The surface that the binder covers lies on an ACT domain-containing protein from Rubricoccaceae, and it combines the small residues of a helix with the apolar edge of a neighbouring strand. The binder is a nanobody, numbered here sequentially along the chain. Every structure and every binding outcome described below is computed; none has been measured at the bench.

The target sequence is: MRSVAASFDDGPAPDVTRFVVTAYGRDTPGVLAAVSTELADMGVNILDVSQKVLQGYFTIVLFADLPAGTVEFGTVRQRLQARGEALGARVLAQHEELFQAMHRP

The starting nanobody is: QVQLVESGGGSVQAGGSLRLSCAASGSDFRILQSGWYRQAPGKQRELVAAINSKGHTKYADFVKGRFTISRDNAKNTVYLQMNSLKPEDTAVYYCKALVVLLDNGGDVEYYWGQGTQVTVSS

Structure prediction before any mutation:
């Protein structure tokens, strides 16, 4: 049975771009807030968020969708990358399908 | 911390309307997006509607144009206007919000309300 992110998942939505944001770096306060706020300001829907801090490093995995007609996905990637660089964090946005293909056993 | 309080639930006959409200209160926060969920007895909680910070909305398929989510940012309040109610809409309705806490660089957290009962009779 396929599990769907529970937070704000709306079921089948063929007119959206589903993507995953991954971020990592040394533990710096405010990275999740900055990434989440940037996404919200672009009209992205945040579906689920996970952050873990271990040994002074953080990882963030955030599932999201981009409604059609808001901004280009390339713009989302570029703005998130720039925001991460400003905070000393590496931030990547990848299509959900590509993310799943890269991380399946 | 942030607290979400739902109101506006109650009992109505099929075909009736209700307007749910979800007021957020607390110190120094920003709501990034909000949604309404519902849970009928014995069922899993399911999304009804969501609205993001730009006003883009999403609705579950079962809504079929009967419900409208909206927000008033000045009051930190999210609404669900429910029209043409059916007995199948009977459930506890919960507000959920994704919130940035603005102190010390900010945490990002989900908050849930306690729920409000909606009962639709034939």
């Amino acid at each position: 049975m396929r599990s769907v992110a529970a937070s704000f998942d709306d079921g089948p939505a063929p007119d959206v771009t589903r993507f995953v944001v991954t971020a990592y770096g040394r533990d710096t306060p405010g990275v999740l807030a900055a990434v989440s706020t940037e996404l919200a300001d672009m009209g992205v829907n945040i579906l689920d968020v996970s952050q873990k801090v271990l040994q002074g490093y953080f990882t963030i995995v955030l599932f999201a969708d981009l409604p059609a007609g808001t901004v280009e996905f390339g713009t989302v990637r570029q703005r998130l990358q720039a925001r991460g660089e400003a905070l000393g964090a590496r931030v990547l946005a990848q299509h959900e399908e590509l993310f799943q293909a890269m991380h399946r056993p | 911390q942030v607290q979400l309080v739902e109101s506006g639930g109650g009992s109505v006959q099929a075909g009736g309307s209700l307007r749910l409200s979800c007021a957020a209160s607390g110190s120094d926060f920003r709501i990034l997006q909000s949604g309404w969920y519902r849970q009928a007895p014995g069922k899993q909680r399911e999304l009804v509607a969501a609205i993001n910070s730009k006003g883009h909305t999403k609705y579950a398929d079962f809504v079929k144009g009967r419900f409208t989510i909206s927000r008033d940012n000045a009051k930190n309040t999210v609404y669900l206007q429910m029209n043409s109610l059916k007995p199948e809409d009977t459930a506890v309705y919960y507000c959920k919000a994704l919130v940035v806490l603005l102190d010390n660089g900010g945490d990002v957290e989900y908050y849930w309300g306690q729920g409000t009962q909606v009962t639709v009779s034939s």

On the target, the helical part of the site presents L32, A33, S36, A40 and D41, with F8 on a second helix, while N45 and I46 lie on a strand and G43 in the loop before it. In the starting model, the binder's first loop supplies R30, which forms a salt bridge with D41, L32, which lies against S36 and A40, and Q33, whose side chain hydrogen-bonds to the backbone of I46. The second loop brings N52 to N45 and to the backbone of G43, and K58 to D10. In the third loop, L98 meets I46 and V108 nestles among L32, A33 and S36.

The first round applies L32I + S34T + G106N to the starting design. Binder L32 rests on the target's S36 and A40, S34 only grazes F8, and G106 only grazes A33. What is modeled in this case appears to impair binding to the target severely, and the starting design is kept. I32 now meets S36 and T37, T34 has no lasting contact, and N106 brushes G30 and A33. The salt bridge from R30 to D41 disappears, as does the bond from N52 to the backbone of G43. Losing these polar links may explain the drop, though no single swap can be blamed.

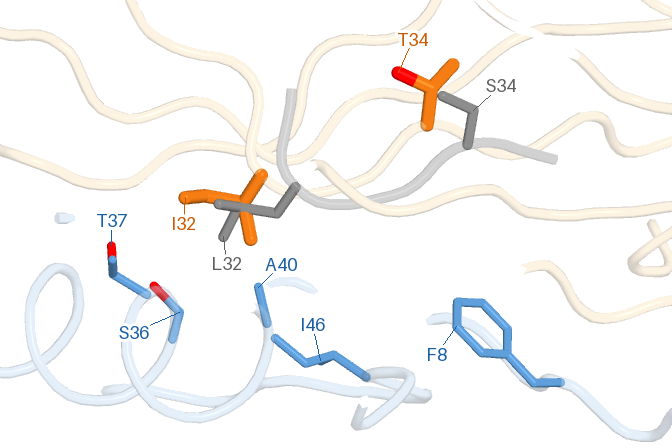
Close-up of L32I and S34T beside target residues F8, S36, T37, A40 and I46, with the old side chains gray, the new ones orange and the target blue. These views use one predicted model apiece and draw its polar contacts as dashes; the text goes by what most predictions agree on, which may be fewer bonds.

The second round tries K58R + K96R + V108F, again on the starting design. K58 pairs with the target's D10, K96 lightly touches A6 and S7, and V108 fills the space by L32, A33 and S36. Together the swaps likely make the binder, relative to the best design so far, a much looser one, and they are dropped. The model finds no placement it can trust, so no new contacts can be read. Phenylalanine is much bulkier than valine, and crowding at 108 is one possible cause.

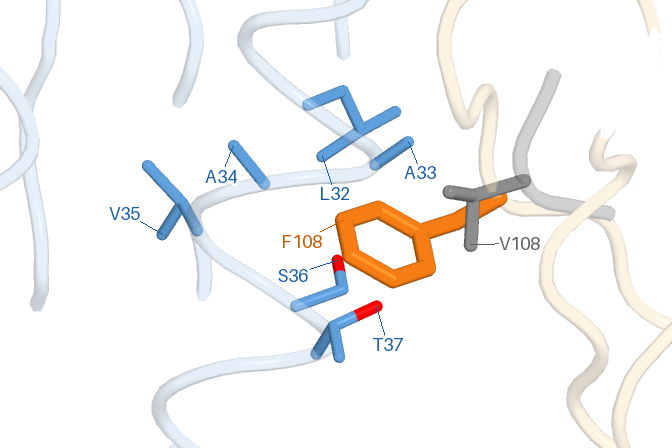
Close-up of V108F, laid onto the earlier design's pose, beside target residues L32, A33, A34, V35, S36 and T37.

The third round combines L32I + G35R + V108A. L32 and V108 hold the helix contacts already described, and G35 sits close to the target's F8 with hardly any contact. The verdict on this variant is a heavily impaired binder, as far as the prediction goes, and the starting design stands. Again no reliable pose emerges. Alanine is smaller than valine and may leave the helix contact underfilled, but the large, charged arginine at 35 is an equally plausible culprit.

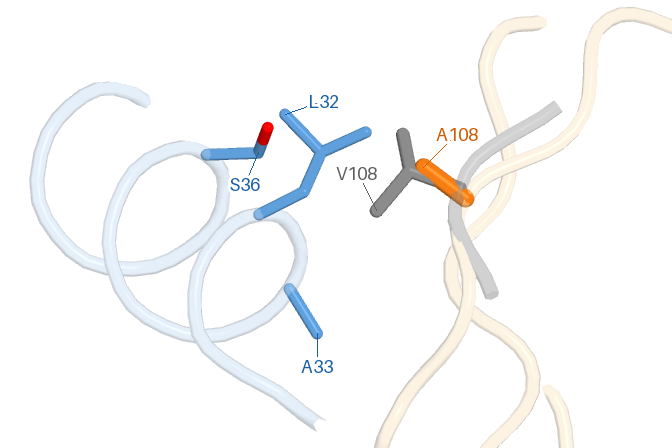
Close-up of V108A, laid onto the earlier design's pose, beside target residues L32, A33 and S36.

The fourth round makes the swap G35N + H56D. G35 is the same near-bystander by F8, and H56 lies against the target's T70. What is modeled here appears to leave binding to the target about as it was, and the pair is not carried forward. N35 makes no steady contact, D56 leaves T70 for a slight touch on G43, and K54 no longer rests on D41. The histidine's contact with T70 therefore seems to contribute little, unless the other swap masks its loss.

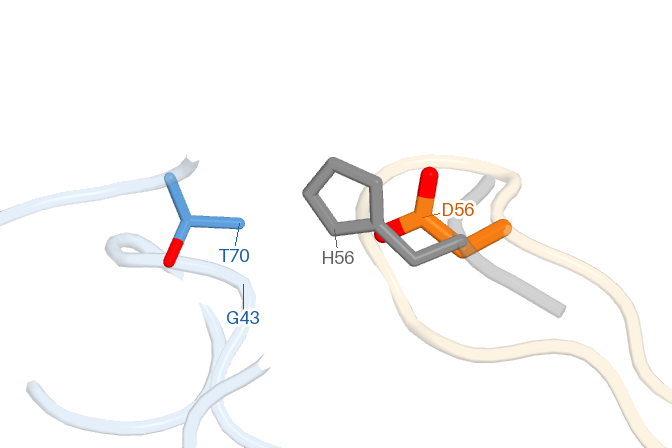
Close-up of H56D beside target residues G43 and T70.

The fifth round stays in the second loop with G55A + H56Y. G55 has no steady contact with the target, and H56 is again the residue on T70. The two swaps likely make the binder, relative to the best design so far, a tighter one, and both are carried forward. A55 still touches nothing on the target, whereas Y56 now covers N45 and P67; Q33 gives up its packing on F8. The broad aromatic ring of tyrosine probably suits this patch, though A55 could also help from within the loop.

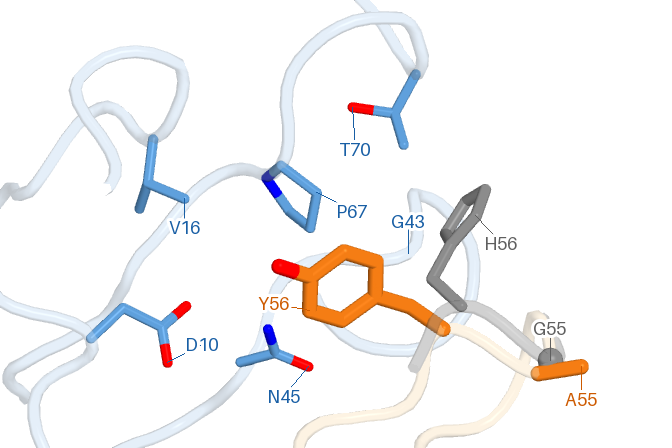
Close-up of H56Y and G55A beside target residues D10, V16, G43, N45, P67 and T70.

The sixth round, built on that design, is N52I + V100I + G105D. N52 hydrogen-bonds to the target's N45 and to the backbone of G43, V100 grazes A33 and T37, and G105 shares a backbone-to-backbone hydrogen bond with G30. For this variant the predicted verdict is a severely impaired binder, and the best design so far is unchanged. No dependable pose is found. Isoleucine cannot replace the hydrogen bonds of the asparagine side chain, which may be part of the loss.

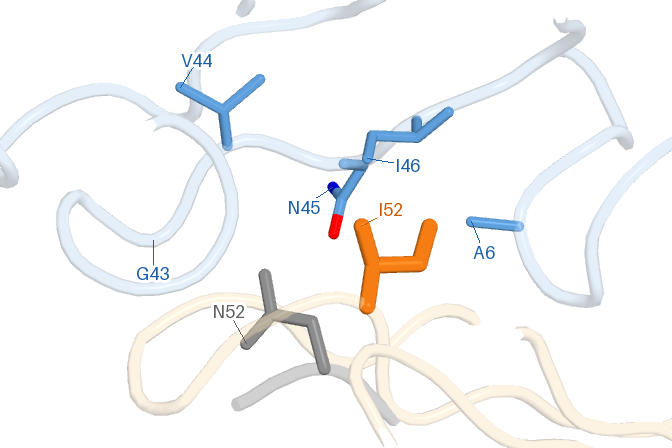
Close-up of N52I, laid onto the earlier design's pose, beside target residues A6, G43, V44, N45 and I46.

The seventh round places two aromatic residues against the helix, L32F + V108Y. L32 touches the target's S36 and A40, and V108 sits among L32, A33 and S36. What is modeled in this case appears to impair binding to the target greatly, so neither swap is kept. The model offers no pose worth interpreting. Both new side chains are larger than the ones they replace, and the likeliest reading is that the surface has no room for them together.

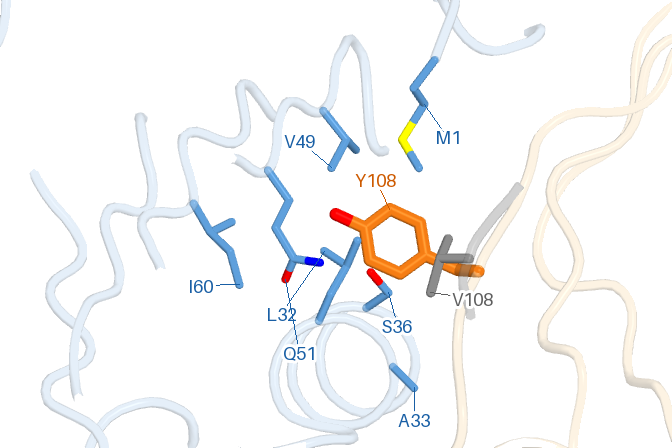
Close-up of V108Y, laid onto the earlier design's pose, beside target residues M1, L32, A33, S36, V49, Q51 and I60.

The eighth round turns to polar side chains with L32H + V100R. L32 makes the same helix contacts as before, and V100 only skims A33 and T37. This pair likely makes the binder, relative to the best design so far, a far looser one, and it is set aside. Yet the new residues are well occupied: H32 hydrogen-bonds to S36 and touches T37 and A40, while R100 lies on A33 and hydrogen-bonds to T37. The whole pose shifts, however, and Y56 loses N45. Burying a charged arginine beside alanine may cost more than these contacts return.

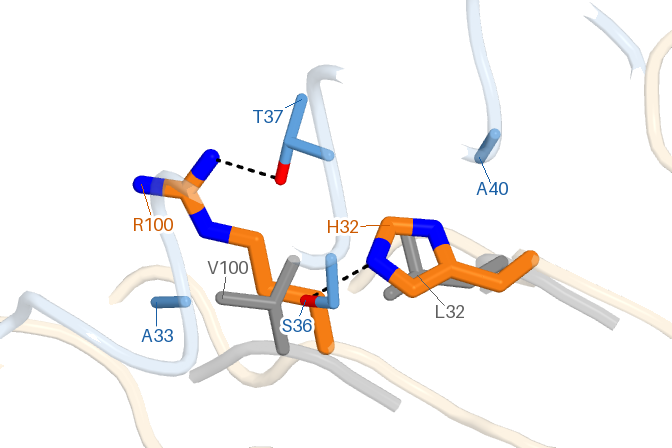
Close-up of L32H and V100R beside target residues A33, S36, T37 and A40.

The ninth round is R30E + G105V. R30 forms the salt bridge with the target's D41, and G105 provides the backbone hydrogen bond to G30. The verdict is once more a prediction, that of a badly impaired binder, and the best design so far remains in place. No confident arrangement results. Glutamate sets a negative charge where arginine faced a negative D41, so repulsion is a reasonable inference, with the part played by V105 left open.

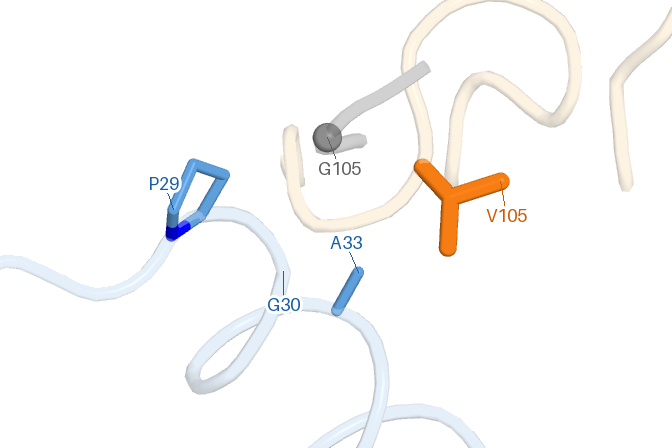
Close-up of G105V, laid onto the earlier design's pose, beside target residues P29, G30 and A33.

The tenth round takes A50L + L98Y + G106H. A50 has no steady contact at this stage, L98 rests on the target's I46, and G106 brushes A33. What is modeled here appears to impair binding to the target, plainly though less drastically than in the round before, and the swaps are not retained. Y98 keeps I46 and gains S36, including a hydrogen bond, while L50 and H106 make only passing contacts. The pose shifts, Y56 trades N45 for T70, and V108 comes away from S36. That lost helix packing may outweigh the gains.

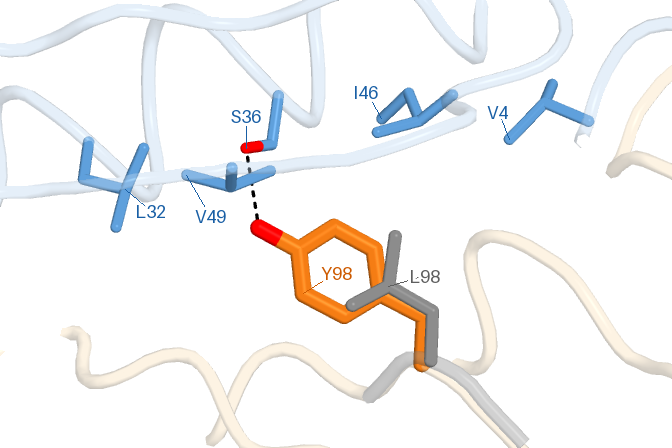
Close-up of L98Y beside target residues V4, L32, S36, I46 and V49.

The eleventh round is Q33N + A55G, the second swap restoring the original glycine. Q33 hydrogen-bonds to the backbone of the target's I46 and packs against N45 and I46; A55 touches nothing. The pair likely makes the binder, relative to the best design so far, a much looser one, and A55 and Q33 both stay. N33 keeps the hydrogen bond but not the packing, and V108 loses A33 and S36. Asparagine is shorter than glutamine, which fits the lost packing, but the return to glycine may matter too.

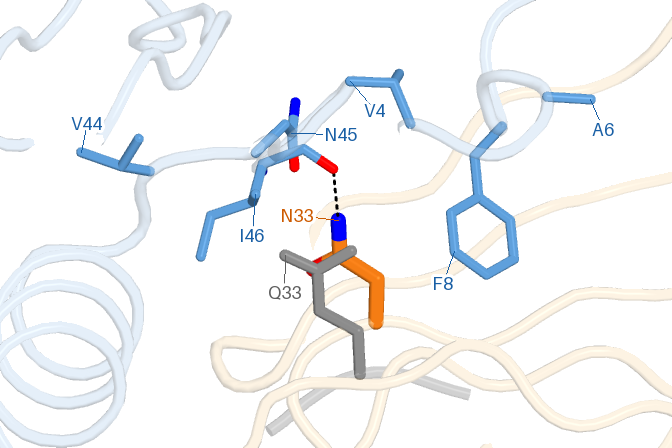
Close-up of Q33N beside target residues V4, A6, F8, V44, N45 and I46.

The twelfth round pairs S53A + K58R. S53 barely meets the target's A40, while K58 now rests on F8 and forms a salt bridge with D65. The verdict on this variant is an improved binder, by prediction, and both swaps join the best design so far. A53 settles against A40, and R58 keeps the bridge to D65 without the packing on F8; Y56 moves from N45 to T70. An apolar methyl group beside an alanine is a sensible match, but the two swaps cannot be separated.

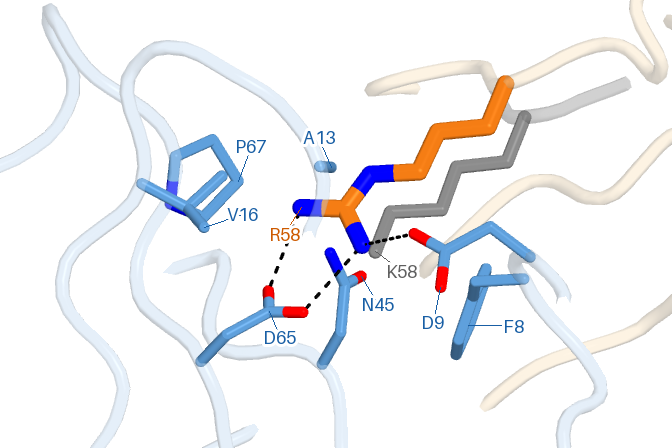
Close-up of K58R beside target residues F8, D9, A13, V16, N45, D65 and P67.

The thirteenth round is K54V + E109D + Y110F. K54 lies along the target's D41 and G43, E109 slightly touches R2, and Y110 rests on V4. What is modeled in this case appears to enhance binding to the target, and all three swaps are carried forward. V54 keeps G43 but leaves D41, D109 has no steady contact, and F110 moves onto L47. Elsewhere L32 gains T37 and V100 gains A33. Phenylalanine lacks tyrosine's hydroxyl and so may sit more comfortably on apolar L47, though the credit remains shared.

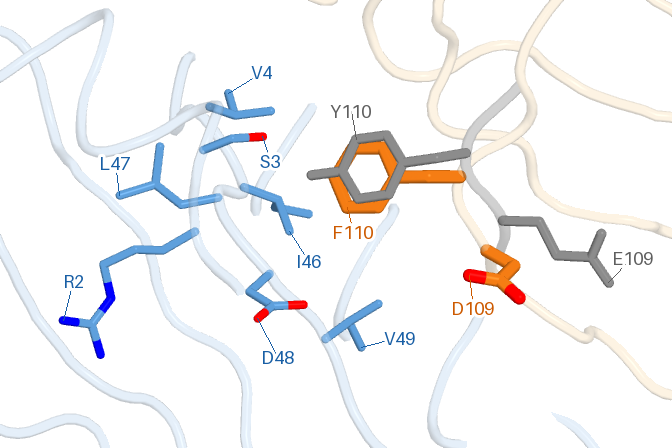
Close-up of Y110F and E109D beside target residues R2, S3, V4, I46, L47, D48 and V49.

The fourteenth round tests R30Y + N52W. R30 holds its salt bridge with the target's D41, and N52 its hydrogen bonds to N45 and the backbone of G43. These swaps likely make the binder, relative to the best design so far, a far looser one, and they go no further. The model reaches no trustworthy pose. Tyrosine carries no positive charge to pair with D41, which may account for some of the damage.

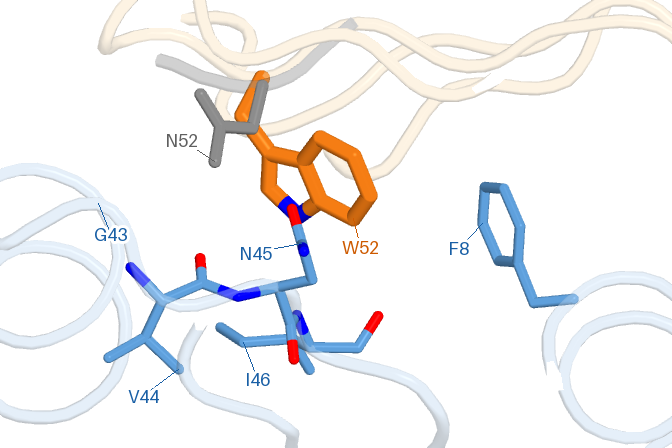
Close-up of N52W, laid onto the earlier design's pose, beside target residues F8, G43, V44, N45 and I46.

The fifteenth round is A50N + Y56F. A50 now sits on the target's F8, and Y56 on P67. The predicted verdict is an equivalent binder, and the best design so far is left as it is. N50 leaves F8 for a faint touch on N45, and F56 stays on P67. F110 gains I46 and D48, while V100 loses A33. Since phenylalanine holds P67 as tyrosine does, the ring rather than the hydroxyl probably makes that contact.

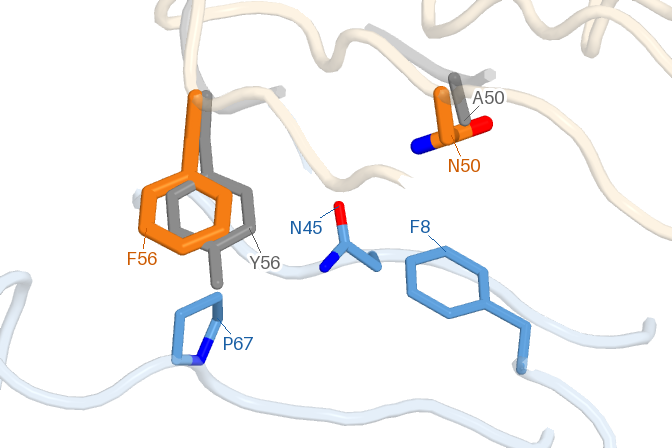
Close-up of Y56F and A50N beside target residues F8, N45 and P67.

The sixteenth round introduces L32Y + G105W. L32 touches the target's S36, T37 and A40, and G105 keeps its backbone hydrogen bond with G30. What is modeled here appears to impair binding to the target, and neither swap is adopted. Y32 retains all three contacts and adds hydrogen bonds to T37 and to the backbone of A33 and T37; W105 keeps the bond to G30 and covers D27, T28 and P29. The pose shifts, but the contacts, richer on paper, do not explain the loss.

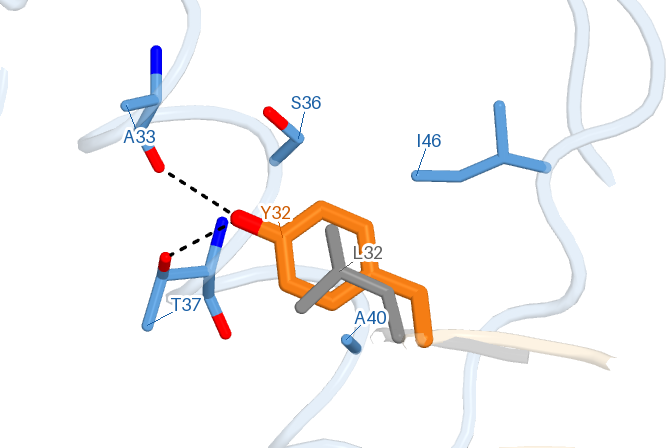
Close-up of L32Y beside target residues A33, S36, T37, A40 and I46.

The seventeenth round is Q33N + R58K, which puts the original lysine back at 58. Q33 packs on the target's I46 and hydrogen-bonds to its backbone, and R58 bridges to D65. The pair likely makes the binder, relative to the best design so far, a looser one, so Q33 and R58 are kept. N33 again holds the hydrogen bond without the packing, K58 pairs with D9 instead of D65, and L32 loses T37. The shorter asparagine is a likely contributor, as may be the change of salt-bridge partner.

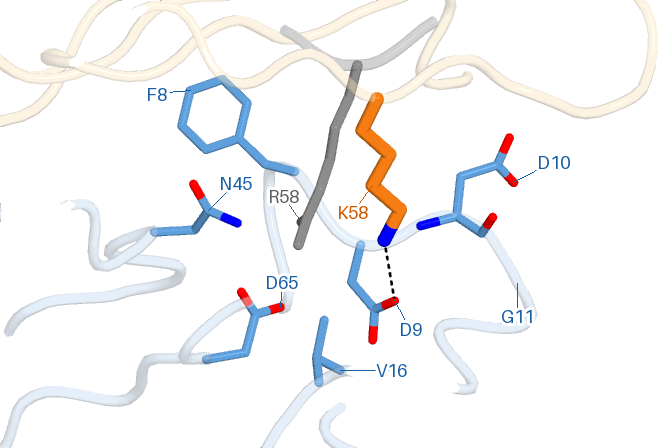
Close-up of R58K beside target residues F8, D9, D10, G11, V16, N45 and D65.

The eighteenth round is R58A + G106E. R58 makes the salt bridge with the target's D65, and G106 lightly touches L32 and A33. The verdict, still a prediction, is an impaired binder, and the best design so far is unaltered. A58 reaches nothing, E106 only brushes G30 and A33, and the pose shifts. The loss of the charge pair with D65 is the simplest explanation, though E106 may contribute.

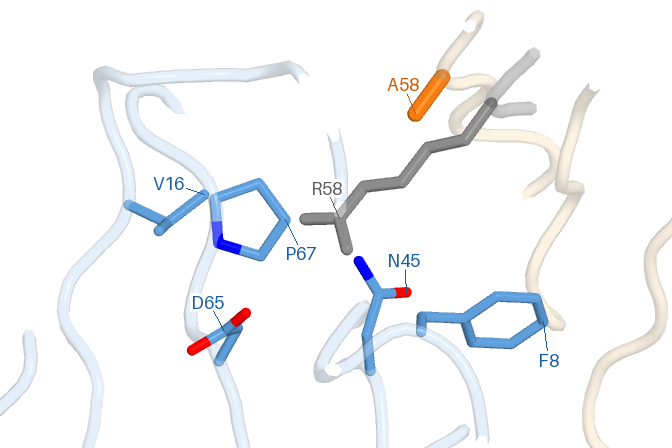
Close-up of R58A beside target residues F8, V16, N45, D65 and P67.

The best design overall is therefore the one reached in the thirteenth round, which carries S53A + K54V + G55A + H56Y + K58R + E109D + Y110F and is predicted to bind far better than the starting nanobody.

Its sequence is: QVQLVESGGGSVQAGGSLRLSCAASGSDFRILQSGWYRQAPGKQRELVAAINAVAYTRYADFVKGRFTISRDNAKNTVYLQMNSLKPEDTAVYYCKALVVLLDNGGDVDFYWGQGTQVTVSS

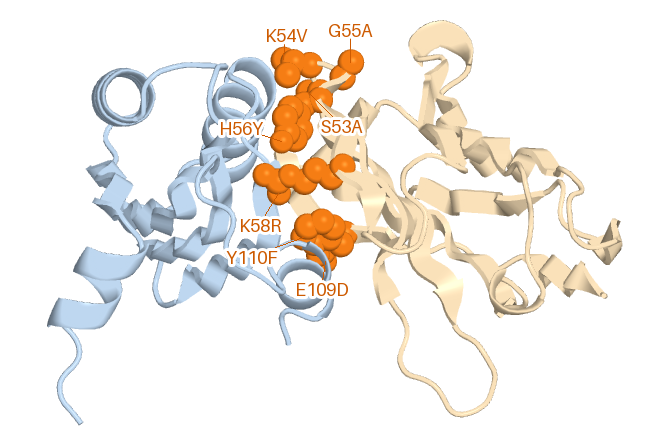
The whole final complex, with the target pale blue, the binder pale orange and the side chains that differ from the start shown as orange spheres.

Taken together, the predictions favor a binder that sets modest apolar side chains against the target's helix and reserves its polar groups for a few defined partners. Leucine at binder position 32 and valine at 108 serve the surface around L32, A33, S36 and A40; every replacement tried at either position, larger or smaller, belongs to a losing round, though always in company. Small residues are favored where the binder passes close by: alanine at 53 against A40, and glycine at 105 beside G30.

The polar positions seem equally particular. R30 faces D41, and both a negative and an uncharged replacement accompany large losses. N52 serves N45 and the backbone of G43, and neither isoleucine nor tryptophan is tolerated in the combinations tried. Q33 appears to need its full length to reach I46. At 58 a positive charge facing D65 is favored, with arginine tentatively ahead of lysine, although arginine also appears in one poor combination.

Around the rim, an aromatic ring at 56 suits P67, with or without its hydroxyl, and phenylalanine at 110 suits L47. The predictions advise against bulk or charge pressed onto the small helix residues, and against judging a swap by its number of contacts, since several variants gain contacts and still fare worse. Because every round changes at least two residues, each of these preferences remains an inference about a position, not an isolated effect.